A minibinder for 4-carboxymuconolactone decarboxylase

The target was 4-carboxymuconolactone decarboxylase from Enterobacteriaceae.

Target sequence: MQDVAPDFARYLIEFPFGDIYSRPGLDLRSREIATVAALTALGNATPQLKVHIAAARHVGLTQEEIIEVIMQMAVYAGFPAALNGLFAAKEVFATR

Starting binder: SFDFLKDLKTVFDLFVWMMKYAQKYGGKDKERMVEVLKEAVKQYARIHGMSVDEVIKELAGMV

A model of the two together, with the target as the first chain:
Amino acid sequence: MQDVAPDFARYLIEFPFGDIYSRPGLDLRSREIATVAALTALGNATPQLKVHIAAARHVGLTQEEIIEVIMQMAVYAGFPAALNGLFAAKEVFATR
Amino acid sequence: SFDFLKDLKTVFDLFVWMMKYAQKYGGKDKERMVEVLKEAVKQYARIHGMSVDEVIKELAGMV
Repeated sequence: MQDVAPDFARYLIEFPFGDIYSRPGLDLRSREIATVAALTALGNATPQLKVHIAAARHVGLTQEEIIEVIMQMAVYAGFPAALNGLFAAKEVFATR
Repeated sequence: SFDFLKDLKTVFDLFVWMMKYAQKYGGKDKERMVEVLKEAVKQYARIHGMSVDEVIKELAGMV
């Protein structure tokens, strides 16, 4: 990262944390709900989805709530994306 | 003090702490909060025997 795109390494701290997560208009629990939903629906970032499923537990979501968020994406992103999200959640919960 | 960083066993633990810190203090003094996060990354690397680049690379896989 530092050798290829040194500015991007700095942006990874400044923008997600400094400019977005710092904003007072939405609490961290709700932000993780939105993140799990977005990554499930996108379907192209399973490693990050797994990270945020785990992080969601640390900020107040239960396993049941995480499953509900992912299932809801079947309505908006289709059953394959939602099923892949459920498989990701199963893997995260099994390592706990 | 950054002594608590020794208890954060993985970069994932650091990532969660960074989210919580940004939410708690970002509305009061964003510039100081960002500087604390940058210093915490450096200190985490030092305490856990990692390069700063290694810590940033792991964090990049989480954002």

None of these binders was made or assayed; their structures and binding effects are all predictions.

The starting binder served as the template, the design to which changes were made and with which each variant was compared. The first variant, M18F/M19Y, was predicted to bind more weakly. Both changes lay in helix 2. Binder F18 rested against target F17 as the methionine had, while binder Y19 kept the contacts with target Y21, L28 and E32 and added a hydrogen bond to E32. These contacts did not explain the loss, although rigid rings may have fitted less easily than flexible methionines.

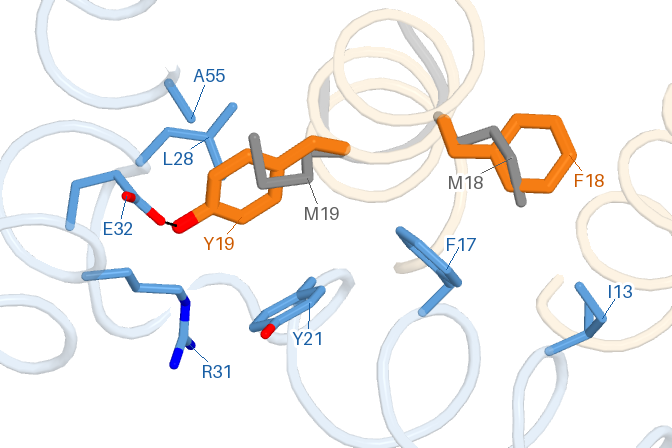
M18F and M19Y near target F17, Y21, L28 and E32, with old side chains in gray, new ones in orange and target residues in blue. Throughout, dashed lines are the polar contacts of just the one model drawn; a bond that most other predictions lack is treated as absent in the text.

M19F/G26R/M33S gave a predicted loss. Binder F19 extended its contacts to target V59, and R26, in a loop, hydrogen-bonded to the backbone of target P24. In helix 3, however, the short serine gave up the methionine's contact with target G18. Either that gap or the ring at position 19 could have outweighed the additions.

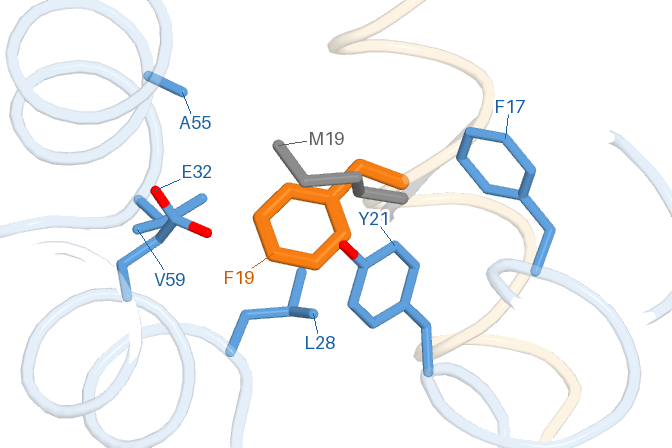
M19F among target Y21, L28, E32 and V59.

With V41W/A60E, predicted binding was about the same. Binder W41 in helix 3 settled against target I13, and E60 in helix 4 against target M1, A9 and L12, where the smaller residues had only grazed the surface. Meanwhile, binder L37 and K38 lost touch with target I13, and binder I56 with target A9. Contacts had apparently been traded, and the template was retained.

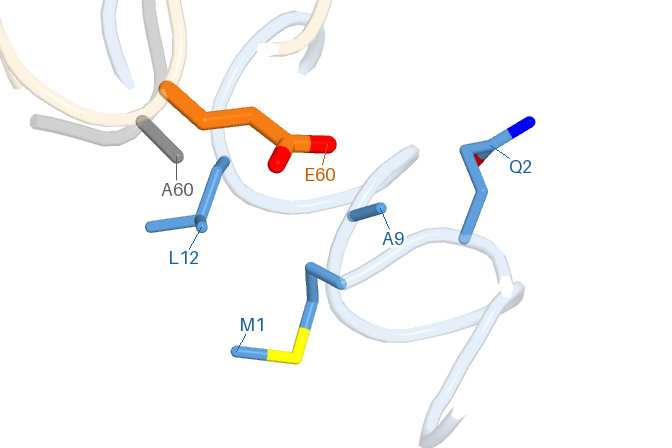
A60E beside target M1, A9 and L12.

The variant F12I/L37F was predicted to bind more weakly. In helix 2, binder F12 had spanned target V51, A54, A55 and H58, whereas isoleucine reached only A54. The hydrogen bond from binder K20 to the backbone of target H58 also disappeared. Since F37 in helix 3 still met target I13 and F17, the reduced coverage at position 12 was a plausible cause, though it was not isolated.

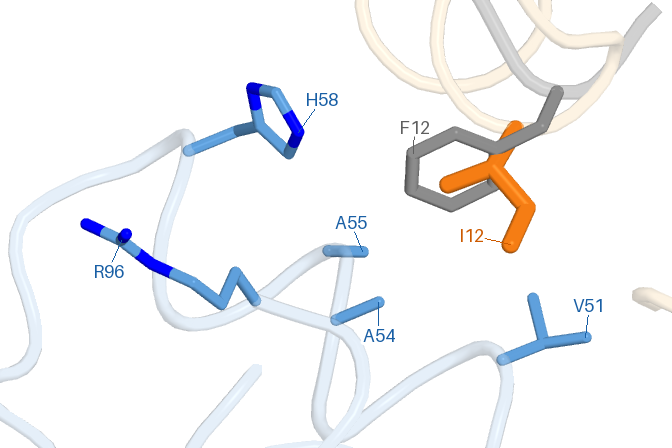
F12I facing target V51, A54, A55 and H58.

V16I/M33K made little difference to predicted binding and was not kept. Binder I16 in helix 2 lay against target A55 and H58 just as valine had, a conservative exchange of branched nonpolar side chains. Binder K33 lost the contact with target G18, but additions elsewhere, including a hydrogen bond from binder Q23 to the backbone of target Y21, may have compensated.

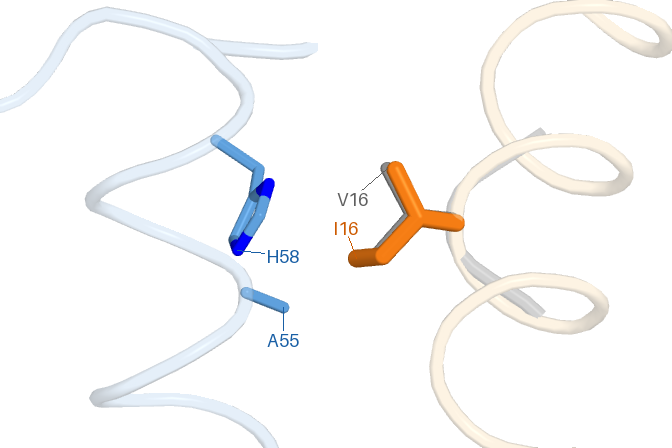
V16I next to target A55 and H58.

For M19L/G61L, the prediction was essentially unchanged binding, and the template stood. Binder L19 kept target Y21 and L28 and exchanged E32 for F17, suggesting that another aliphatic residue of similar size suited this largely nonpolar patch. Position 61 in helix 4 bonded to target Q48 through its backbone, an interaction that survived the new side chain.

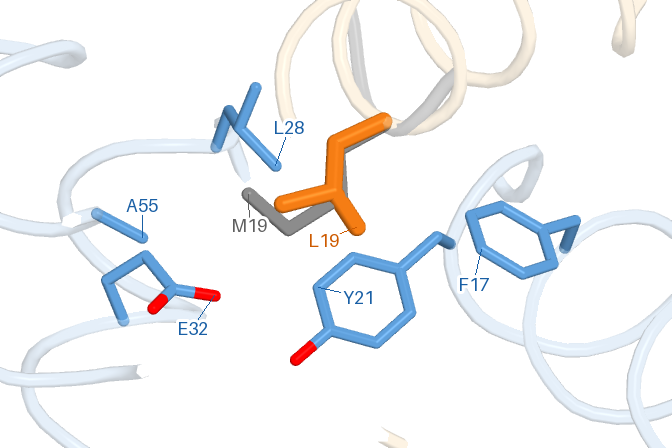
M19L among target F17, Y21, L28 and E32.

A predicted loss followed F12I/M33L/M62N. Binder I12 again touched only target A54, and L33 merely brushed the target. In helix 4, binder M62 had leaned on target V51 and made a backbone hydrogen bond to target H52; the shorter, polar asparagine did neither. Contacts thinned at every changed site, so no single change could be blamed.

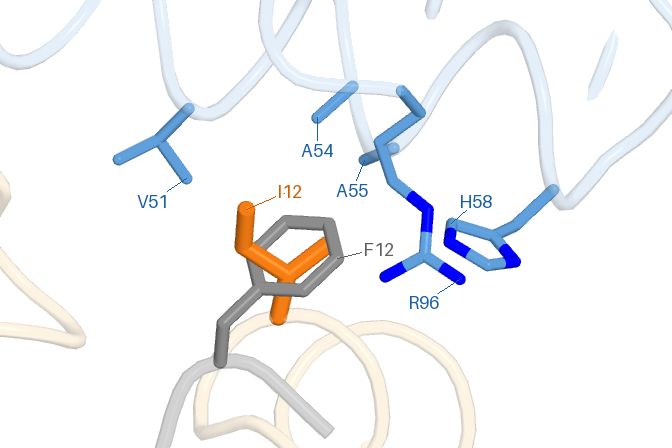
F12I with target V51, A54, A55, H58 and R96.

L37M/D53I left predicted binding about level and was not carried forward. Binder M37 covered target I13 and F17 as leucine had, consistent with a nonpolar surface that accepted either shape. In helix 4, binder I53 stayed against target Q2 despite the removal of the aspartate's charge.

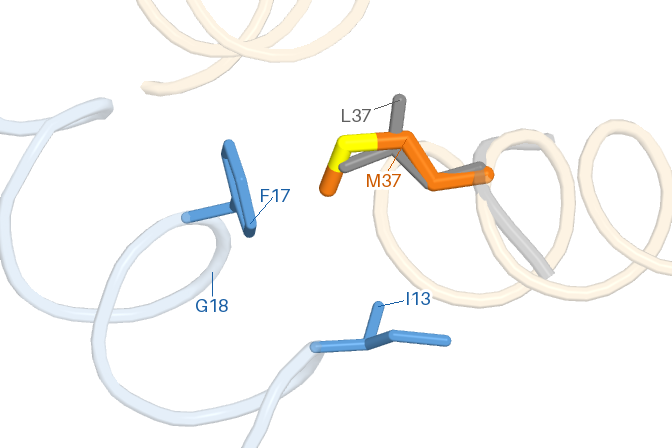
L37M beside target I13, F17 and G18.

K38F/M62L was predicted to bind more weakly. Binder K38 in helix 3 had formed a salt bridge with target E14, which the uncharged phenylalanine, lying against target R10 and I13, could not replace. Binder L62 preserved the methionine's contacts, although neighboring G61 lost its hydrogen bond to target Q48. The missing charge pair probably contributed to the loss.

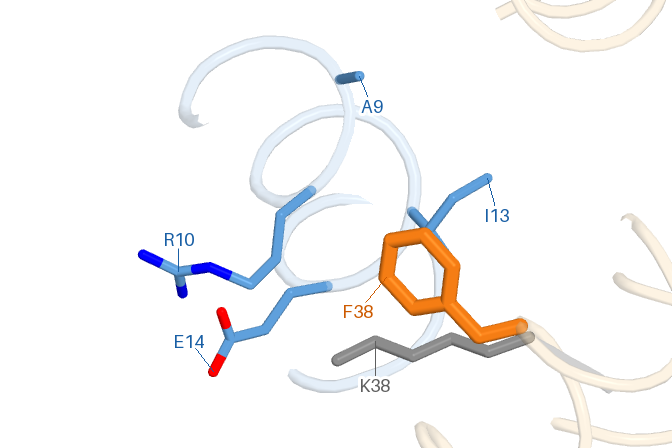
K38F near target R10, I13 and E14.

A22R/V63Q brought a large predicted loss. Binder A22 in helix 2 had sat against target F17, and the terminal V63 against target L12 and P16. The variant could not be placed reliably on the target, so its contacts were unknown. A long, charged residue and a polar amide may both have been poor partners for these nonpolar surfaces.

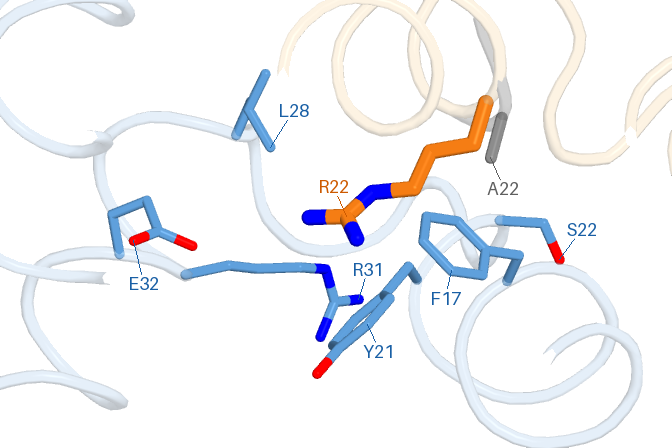
The site of A22R, with target F17, Y21 and S22.

The variant V16F/M19E/L37F was predicted to bind far more weakly, and its bound arrangement was uncertain. Judging from the template, glutamate at binder position 19 would have put a negative charge beside target L28 and the acidic E32. Rings at binder positions 16 and 37 might also have crowded sites previously filled by smaller side chains.

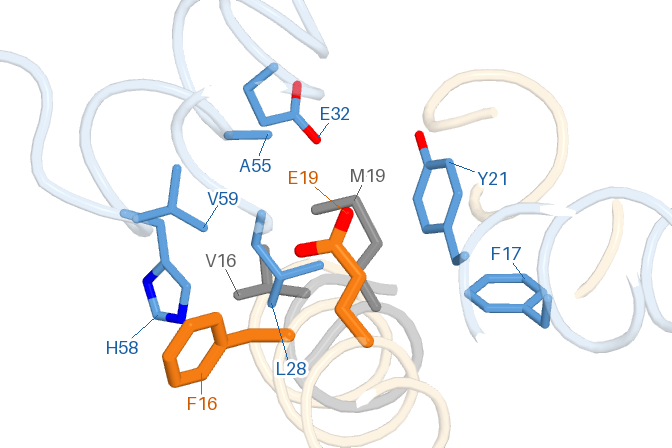
The sites of V16F and M19E, with target Y21, L28, E32, A55 and H58.

I56T/V63Y was predicted to bind more tightly and became the template. Binder Y63 kept the valine's contacts with target L12 and P16, reached target F17 and hydrogen-bonded to the backbone of L12. Tyrosine offered both a broad ring for a nonpolar surface and a hydroxyl for a polar partner. Binder T56 in helix 4 touched target A9 as isoleucine had, so the contacts pointed to position 63, but the two changes were never separated.

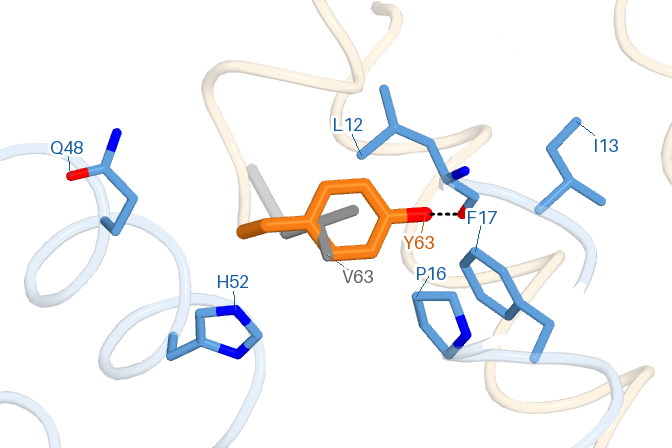
V63Y beside target L12, P16 and F17.

Against the new template, G27R/V34T gave a predicted loss. Binder R27, in a loop, reached target P24, and T34 in helix 3 met target E14, where the original residues had made only glancing contact with the target. The contacts offered no explanation. Losing a flexible loop glycine might have strained the binder itself.

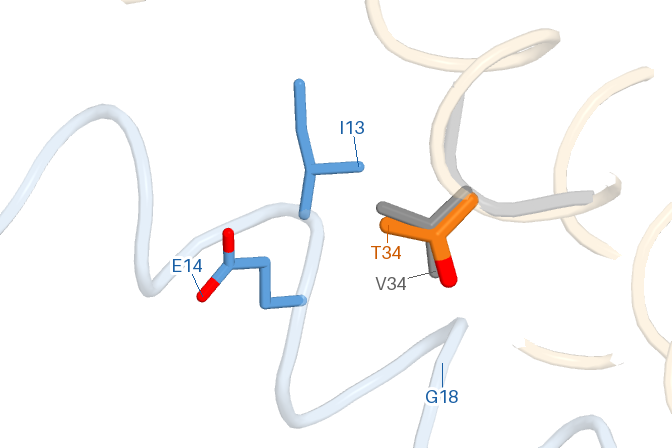
V34T near target I13, E14 and G18.

Weaker binding was predicted for M19Q/V36T/G61L. Binder Q19 stayed against target F17, Y21 and L28 and hydrogen-bonded to E32. Position 36 in helix 3 had no lasting contact before or after, and binder L61 kept the backbone bond to target Q48. Burying a polar amide may have cost more than its hydrogen bond returned, although binder F15 also lost target V51, and binder D53 its bond to the backbone of target Q2.

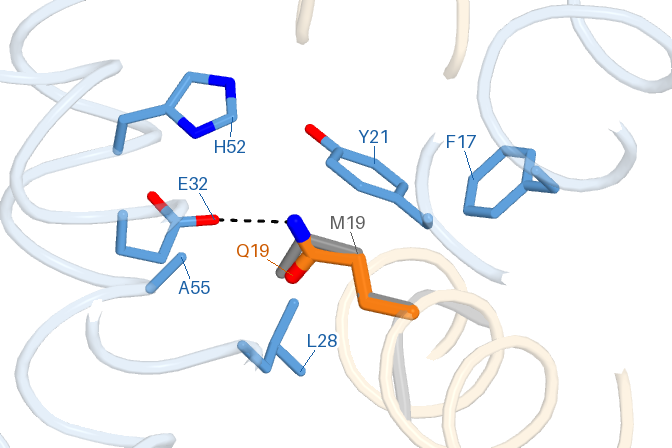
M19Q among target F17, Y21, L28 and E32.

K20I/L37I produced no clear change in predicted binding and was set aside. Binder I20 in helix 2 remained against target L28 but could not make the lysine's hydrogen bond to the backbone of target H58, which suggested that this bond was dispensable. Binder I37 met target I13 and F17, as leucine and methionine had.

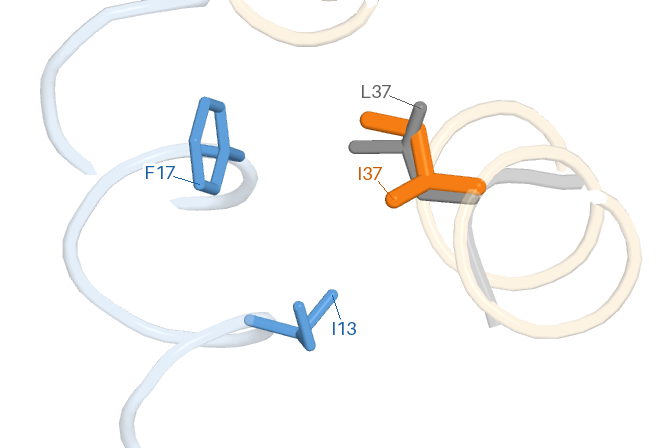
L37I next to target I13 and F17.

With F12Y/Q23Y/G61H came a large predicted loss. Binder Y12 kept the phenylalanine's contacts and added hydrogen bonds to target H58 and the backbone of A54 and A55. Binder Y23 in helix 2 still touched target D27 and L28, and H61 still bonded to target Q48. Nearby, binder F15 lost target V51 and binder V16 lost target A55. Helix 2 may have been seated less well, but the contacts did not account for so large an effect.

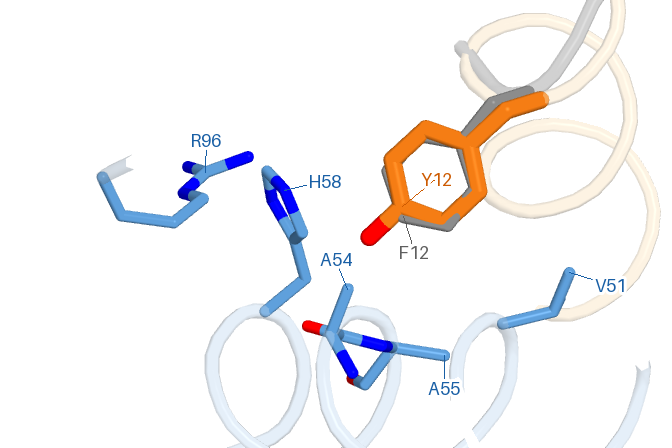
F12Y facing target V51, A54, A55 and H58.

F12E/D13E/Q23K gave a predicted gain and was adopted. Binder E12 gave up target V51 and H58 but stayed against A54 and A55 and formed a salt bridge with target R96. Binder E13, longer than the aspartate, which had made no lasting contact, now reached target H58. Further along helix 2, K23 kept target L28 and hydrogen-bonded to the backbone of target P24. Binder F15, V16 and A22 gained contacts with target Y21, V59 and S22, respectively, while binder K20 and D53 lost their hydrogen bonds. The charge pair may explain why glutamate could replace the ring when isoleucine apparently could not, but the gain belonged to the three changes together.

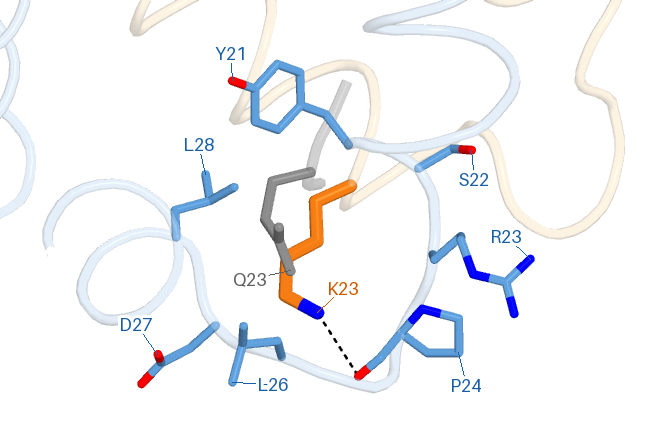
Q23K near target P24, D27 and L28.

The best design overall thus carried F12E/D13E/Q23K/I56T/V63Y. It was predicted to bind far more tightly than the starting binder, and its interface was modelled with confidence.

Final binder: SFDFLKDLKTVEELFVWMMKYAKKYGGKDKERMVEVLKEAVKQYARIHGMSVDEVTKELAGMY

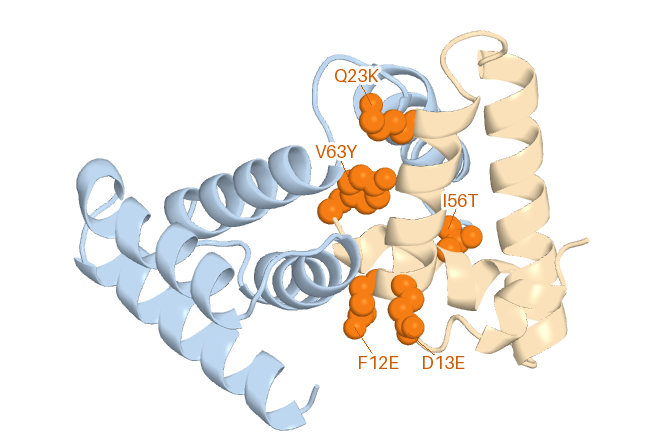
The final complex, with the target in pale blue, the binder in pale orange and side chains that differ from the start as orange spheres.

For this target, the predictions favored a nonpolar center, with binder F15, M18, M19, A22 and L37 gathered around target F17 and its neighbors I13, Y21 and L28. Methionine or leucine suited binder position 19, and leucine, methionine or isoleucine suited position 37. Valine or isoleucine served at position 16, against target A55 and H58. At the binder's C terminus, the favored design had methionine at 62 against target V51 and H52, and tyrosine at 63 on target L12 and P16.

Around this center, the predictions favored charged side chains with suitable partners: binder E12 with target R96, binder K30 with target D19 and binder K38 with target E14, along with binder E13 against target H58 and binder K23 at the backbone of target P24.

The choices to avoid, each seen only alongside other changes, were aromatic or polar residues at binder position 19, isoleucine or tyrosine at 12, phenylalanine at 16, 18, 37 or 38, arginine at 22, and polar amides at 62 or 63. Extra contacts and hydrogen bonds were unreliable guides by themselves, since several variants that added them were predicted to bind more weakly.